Biochemist: The target is a gamma-glutamylcyclotransferase family protein from Myxococcales: MHLFVYGTLRRDAGHPMHGPLRECARLRGRGRTRGILYMIGERYPGLVLDATAGWVTGELYQLHRPAVLERLDEYEGASERDPEPREYRRVRAPVRLDDGRDHSAWIYEYAWPIAGRVVIASGDFLRREG

The starting nanobody, numbered sequentially along its chain, is: QVQLVESGGGLVQPGGSLRLSCVASGFELGDGLLNWFRQAPGKEREFVAGVFSAGGPTYYADSVKGRFTVSRDDAKNTVYLQMNSLKPEDTGVYYCKRRHHELGMNLWGQGTQVTVSS

The predicted pose of the binder on its target:
Amino acid sequence: MHLFVYGTLRRDAGHPMHGPLRECARLRGRGRTRGILYMIGERYPGLVLDATAGWVTGELYQLHRPAVLERLDEYEGASERDPEPREYRRVRAPVRLDDGRDHSAWIYEYAWPIAGRVVIASGDFLRREG
Amino acid sequence: QVQLVESGGGLVQPGGSLRLSCVASGFELGDGLLNWFRQAPGKEREFVAGVFSAGGPTYYADSVKGRFTVSRDDAKNTVYLQMNSLKPEDTGVYYCKRRHHELGMNLWGQGTQVTVSS
Repeated sequence: MHLFVYGTLRRDAGHPMHGPLRECARLRGRGRTRGILYMIGERYPGLVLDATAGWVTGELYQLHRPAVLERLDEYEGASERDPEPREYRRVRAPVRLDDGRDHSAWIYEYAWPIAGRVVIASGDFLRREG
Repeated sequence: QVQLVESGGGLVQPGGSLRLSCVASGFELGDGLLNWFRQAPGKEREFVAGVFSAGGPTYYADSVKGRFTVSRDDAKNTVYLQMNSLKPEDTGVYYCKRRHHELGMNLWGQGTQVTVSS
């Protein structure tokens, strides 16, 4: 079972919620998925998957304790206990590792409207405009 | 202590107007998305409107679009919901909600009652 993270959960993003992920998963490597990466305000990103779009950069984790997904769902506001409409939803999508291997992974896709949101043109939350 | 407090509810006739306030304390609203939800008796909470930042994008449920306006005043750490052309189906308890990323949880206010009745 794999999880692809592209925002605040990445190891270098500095967010405390990376700790639980690191404890429950093995990093498989840096990779990418097809979509458009939006900045939600100036604080965190939202991905909209799109097979015809460019690449979004992230990290692929293999979960050895899949129960961590319940805590991550709460963090992302995607849990069954979150009221509708939920801001993110956890979906499966293809991910390509930098070494060329493909995986099917869980990803937190942004589910609210994106009209007026700024696109992160690099596709990489950690390489925003400098 | 972080919290959200709603106010401004009341009894109003159909076609009337109310303005709700949601005041944040213990944290700054910043660029976080704040939503209004409502709940009629015996029903699930439903999304009403949301605002991301002062002057930023706003979002509305179809049932309220054109009648409700959400806005915010960052100097007062407050979000407003202006409700015009109220209908009996707008009756319910109105809540504001904000994700608190540092705590990994949703913050909810206590709610304010809106009753639209002749």

Structural biologist: All structures and outcomes here are computed predictions, not measurements.

Biochemist: The first design is D31→E/E102→I, in CDR1 and CDR3. The starting binder has no reliable pose to show what they touch. Claim: this variant binds better. Agree or disagree?

Structural biologist: Disagree; it's predicted to bind worse. Its placement is also uncertain, so contacts can't explain why.

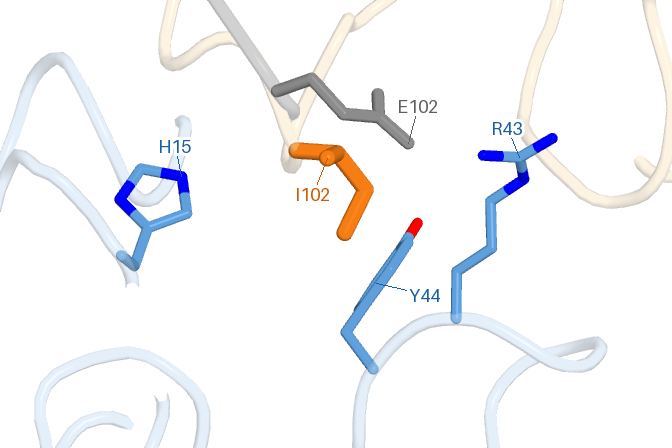
E102→I near target H15, R43 and Y44, with the old binder overlaid on the new pose, the old side chain gray, the new orange and target residues blue. Throughout, dashed lines are the polar contacts of just the one model drawn; some don't hold up in repeat predictions, and the text doesn't count them.

Biochemist: Would R99→G, in CDR3, bind better or worse than the start?

Structural biologist: Worse, by prediction. Glycine removes a positive charge and loosens the backbone, but without a trustworthy pose the cause stays open.

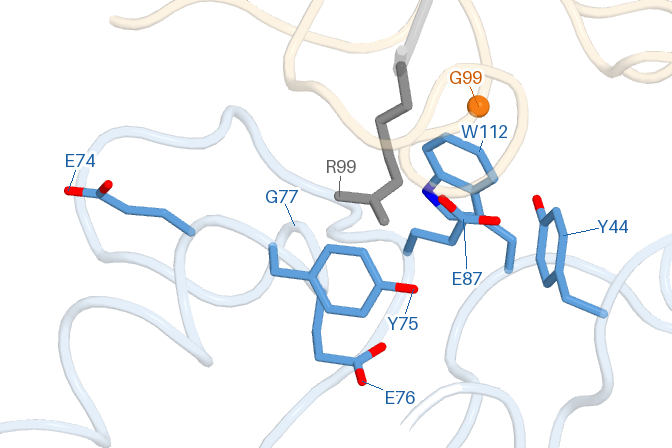
R99→G near target Y44, Y75, E76 and E87.

Biochemist: Would F52→E, in CDR2, be a gain or a loss?

Structural biologist: A predicted loss. An aromatic ring gives way to an acid, again with no dependable contacts to interpret.

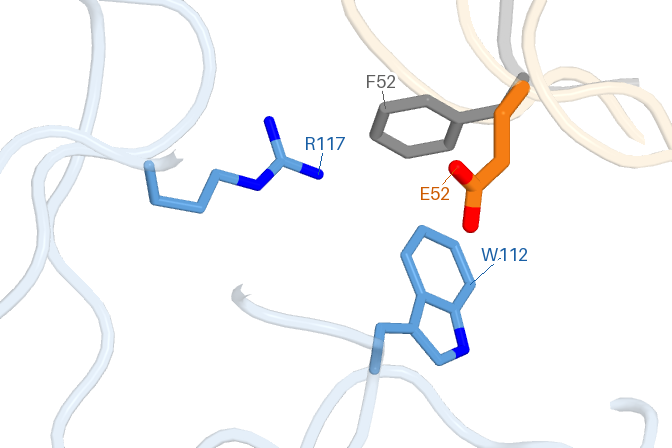
F52→E near target W112 and R117, with the old binder overlaid on the new pose.

Biochemist: Claim: N35→W, in CDR1, improves on the start. Agree?

Structural biologist: Disagree; predicted binding is about equal, and the pose remains unsettled.

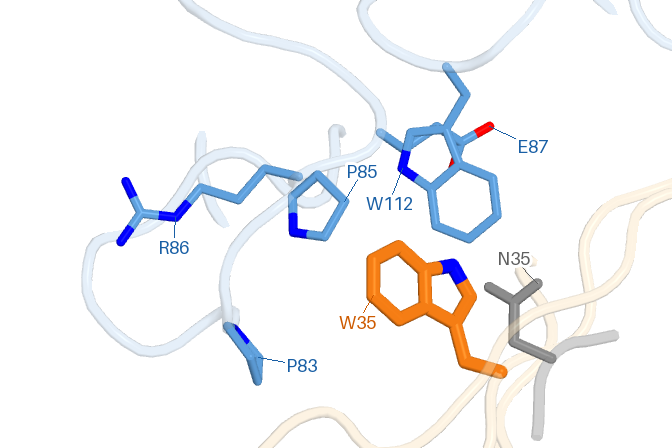
N35→W near target P85, E87 and W112.

Biochemist: Would N35→I bind better or worse?

Structural biologist: Far better in the model, making it the current lead. The binder now adopts a definite pose, with I35 against target W112. Since tryptophan doesn't help here, a compact hydrophobic side chain probably fits that ring better than a polar or bulky one.

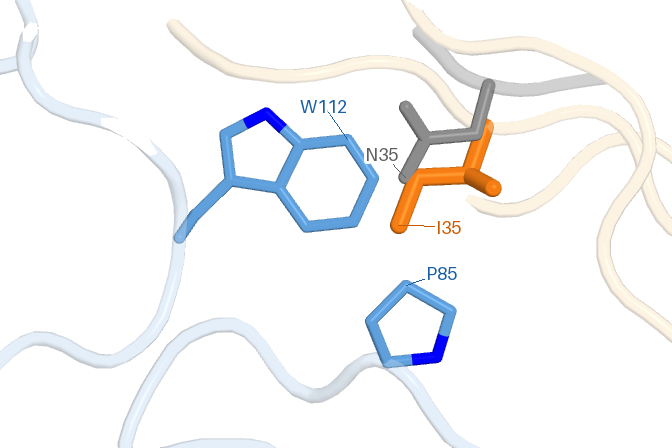
N35→I near target P85 and W112.

Biochemist: Binder L33, in CDR1, touches target E87 and W112, while Y59, in CDR2, touches target W112 and P113. Is L33→Y/Y59→W a gain or a loss?

Structural biologist: A predicted gain, and both carry forward. Both rings lie against target W112 and P113; Y33 hydrogen-bonds to the P113 backbone, and W59 reaches target P85. Binder F47 and F52 lose contact with W112. Aromatic packing against prolines plausibly helps, but neither mutation can take sole credit.

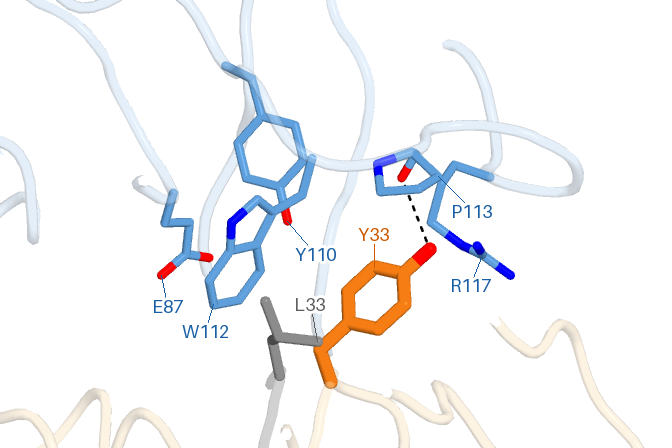
L33→Y near target E87, W112 and P113.

Biochemist: Binder F52 rests against target I40 and R117. Binder R99 touches target Y44, hydrogen-bonds to the Y75 backbone and forms salt bridges with E76 and E87. Claim: F52→M/R99→E binds better. Agree?

Structural biologist: Disagree; it's predicted to bind far worse, with no reliable pose. An acid facing two target glutamates should be repelled, though F52→M may contribute.

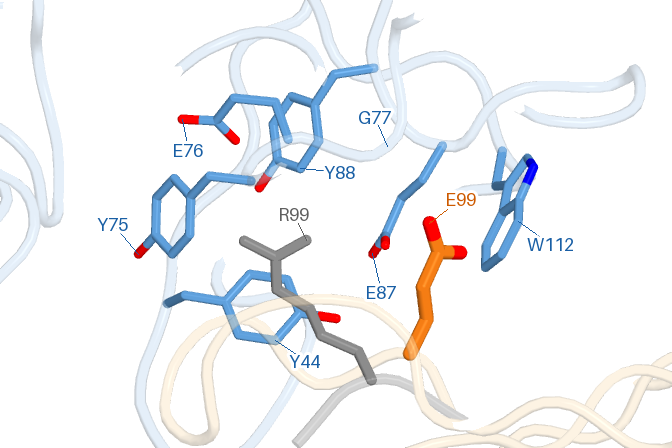
R99→E near target Y44, E76 and E87, with the variant overlaid on the earlier pose.

Biochemist: Would R99→Y alone, replacing that same arginine, bind better or worse?

Structural biologist: Far worse, the prediction says, and the pose becomes uncertain. Tyrosine can pack but can't form salt bridges, which suggests this acidic patch needs a positive partner.

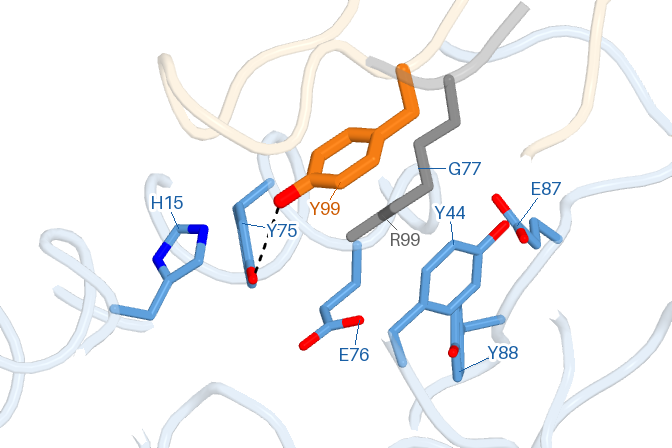
R99→Y near target Y44, Y75, E76 and E87.

Biochemist: Binder W59 covers target P85, W112 and P113. In CDR3, H101 nestles among target T8, H15, R43 and Y44, its backbone hydrogen-bonding to H15. Is W59→Y/H101→K a gain or a loss?

Structural biologist: A large predicted loss, leaving no clear pose. An earlier lead docks with Y59, so I suspect lysine fits the histidine's niche poorly, but that mutation isn't isolated.

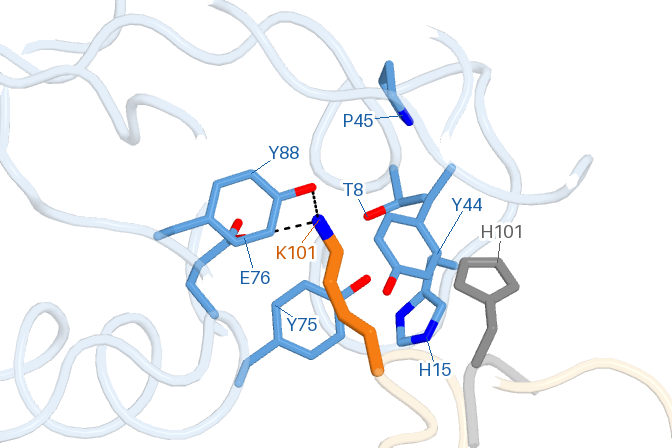
H101→K near target T8, H15 and Y44.

Biochemist: Binder P57, in CDR2, only grazes target A115 and R117. Claim: P57→D beats the current lead. Agree?

Structural biologist: Agree; it's predicted to bind better and becomes the current lead. D57 forms a salt bridge with target R117, probably turning a marginal contact into a useful attraction.

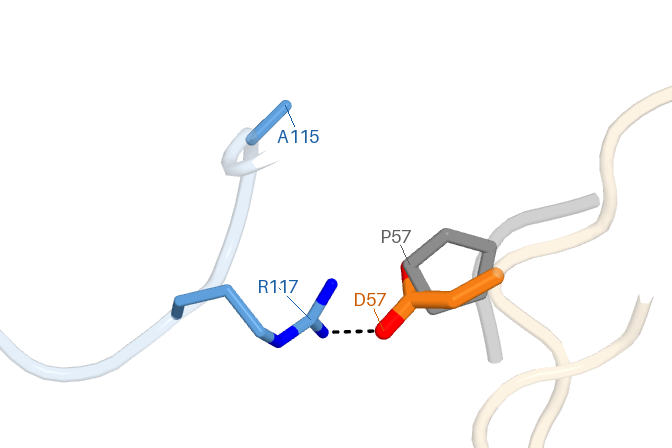
P57→D near target A115 and R117.

Biochemist: Binder F52 now sits against target I40, G41 and R117. Would F52→Y bind better or worse?

Structural biologist: Neither; predicted binding is about the same, so F52 stays. Y52 keeps target R117 and hydrogen-bonds to the G41 backbone, but leaves I40. Binder D31 and Y33 also gain hydrogen bonds, to target R43 and R117 respectively. The new bonds may merely offset lost packing.

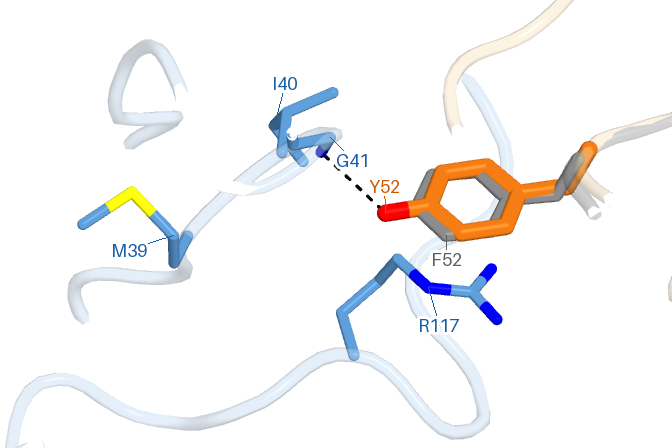
F52→Y near target I40, G41 and R117.

Biochemist: Binder N106, in CDR3, just brushes target E74, Y75 and G77. Is N106→D a gain or a loss?

Structural biologist: A large computed loss, and the binder can no longer be placed reliably. The shape hardly changes, so the likely trouble is negative charge beside an acidic stretch of the target.

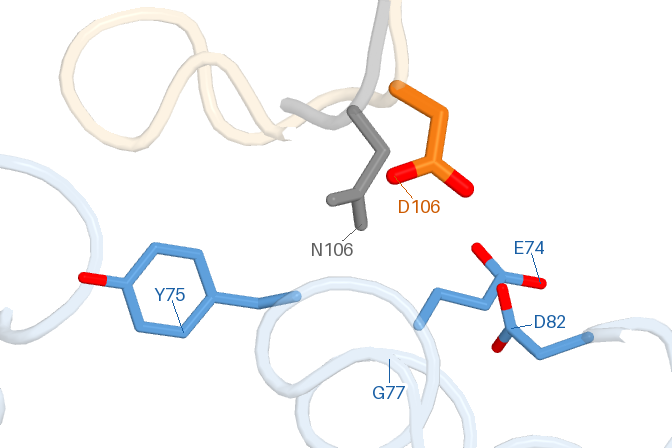
N106→D near target E74, Y75, G77 and D82.

Biochemist: Claim: changing those same two residues together, F52→Y/N106→D, improves on the current lead. Agree?

Structural biologist: Disagree; expected binding is far worse. Y52 again bonds to target G41, while D106 lies near the like charge of target D82. Binder Y33 trades target P113 for I40, and W59 loses target P85 and W112. The single mutations point to N106→D, probably through repulsion.

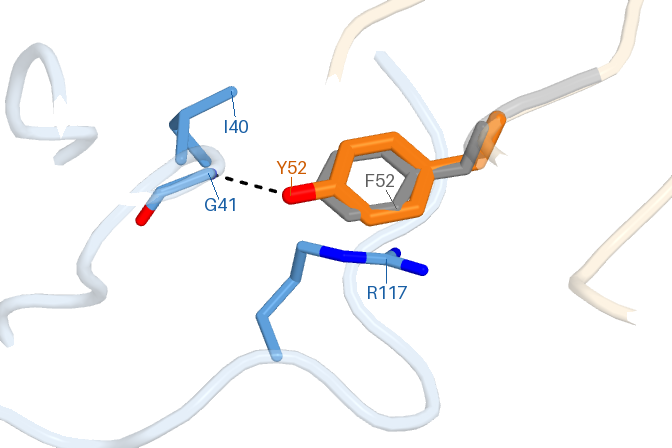
F52→Y, from F52→Y/N106→D, near target I40, G41 and R117.

Biochemist: The backbone of binder L29, in CDR1, hydrogen-bonds to target R43. Would L29→F/F52→Y bind better or worse?

Structural biologist: Neither; it's modelled as about equal, and the current lead stands. F29 only skims target R43, while Y52 bonds to the target's G41 backbone and Y33 to its R117. The hydrogen bond from position 29 seems dispensable here.

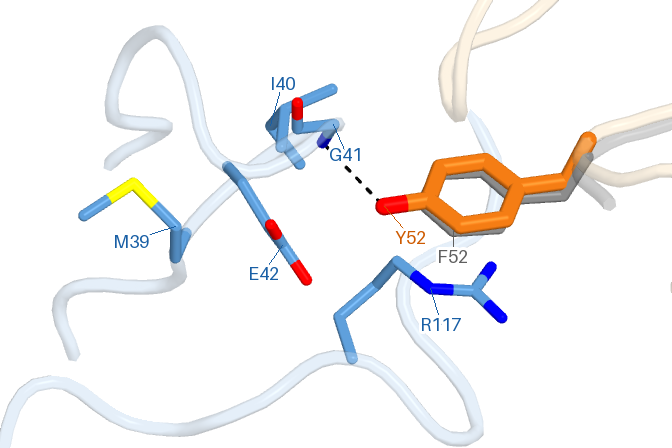
F52→Y, from L29→F/F52→Y, near target I40, G41 and R117.

Biochemist: Binder S53, in CDR2, makes no consistent target contact. Is S53→G a gain or a loss?

Structural biologist: A predicted loss. G53 makes none either, and binder D31 and R99 actually gain contacts, so the interface doesn't explain it. Glycine may make the loop too flexible.

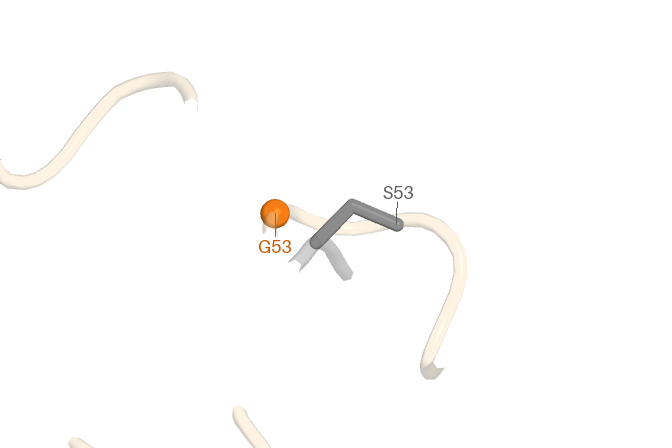
S53→G, with no target residue close enough to draw.

Biochemist: Binder Y33 lies against target W112 and P113 and hydrogen-bonds to the latter's backbone. Claim: Y33→W binds better. Agree?

Structural biologist: Disagree; it's predicted to be about equal, so Y33 stays. W33 keeps both packing partners without the hydrogen bond, suggesting that the aromatic surface matters more.

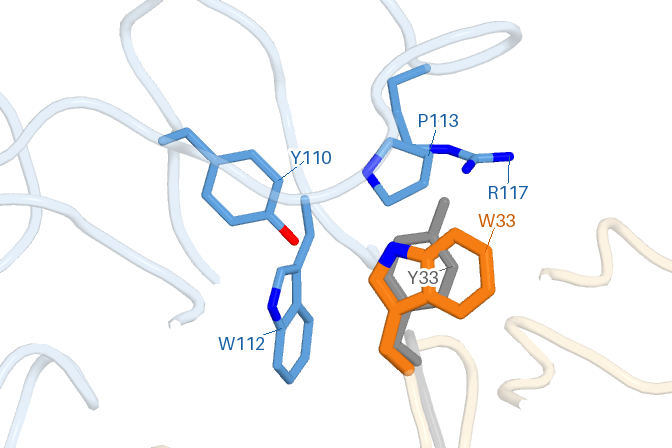
Y33→W near target Y110, W112 and P113.

Biochemist: Binder G104, in CDR3, lightly touches target H15 and Y75, and F52 still meets target I40, G41 and R117. Would F52→Y/G104→A bind better or worse?

Structural biologist: Worse, by prediction. A104 grazes only target Y75, and Y52 touches only target G41. Binder Y33 leaves target P113 for hydrogen bonds to Y110 and R117, and framework R45 loses target P83. Since F52→Y alone is neutral, alanine is the likelier cause, perhaps by reshaping CDR3.

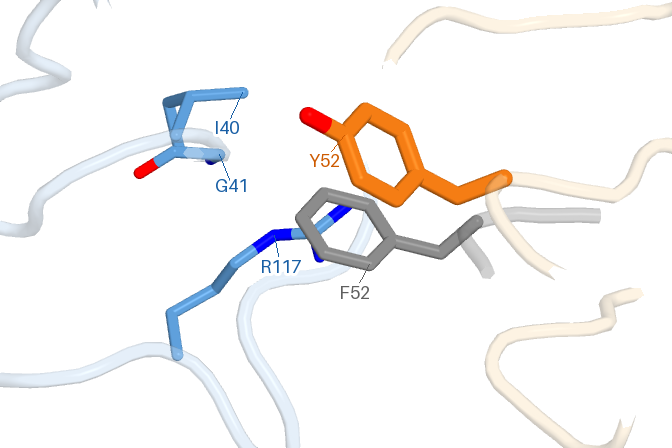
F52→Y, from F52→Y/G104→A, near target I40, G41 and R117.

Biochemist: Back at binder L29, with its backbone bond to target R43, is L29→Y a gain or a loss?

Structural biologist: A large predicted loss. Y29 has no lasting target contact. Yet the F29 design also lacks that bond and holds level, so contacts alone don't explain this. The extra hydroxyl may disturb how CDR1 folds.

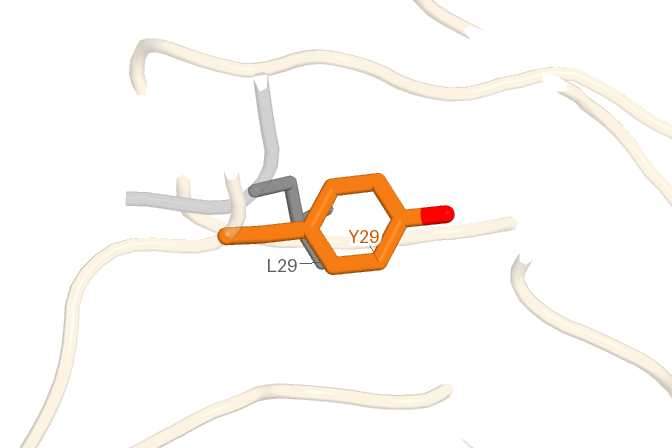
L29→Y, with no target residue close enough to draw.

Biochemist: Which design is best overall?

Structural biologist: The one carrying L33→Y/N35→I/P57→D/Y59→W, predicted to bind far better than the start and with a well-defined interface: QVQLVESGGGLVQPGGSLRLSCVASGFELGDGYLIWFRQAPGKEREFVAGVFSAGGDTWYADSVKGRFTVSRDDAKNTVYLQMNSLKPEDTGVYYCKRRHHELGMNLWGQGTQVTVSS

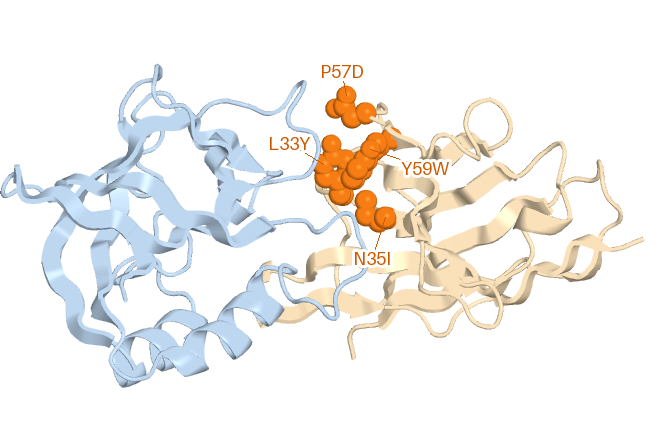
The whole final complex, with the target pale blue, the binder pale orange and side chains that differ from the start as orange spheres.

Biochemist: What does this target want from a binder?

Structural biologist: The predictions favor hydrophobic cover for target W112, P113 and P85: compact isoleucine at binder position 35, tyrosine or tryptophan at 33, and tryptophan at 59. Framework F37, R45 and W108 add packing against target P83, and F47 against target P85.

They also favor matched charges, with binder R99 meeting target E76 and E87, binder D57 meeting target R117, and binder E102 meeting target R43. Phenylalanine or tyrosine suits binder position 52, and H101 appears worth keeping beside target H15 and Y44.

On the binder, they disfavor replacing R99, putting an acid at 106 or placing tyrosine at 29. Glycine at 53 and probably alanine at 104 also cost predicted binding, even though those positions make little or no contact with the target.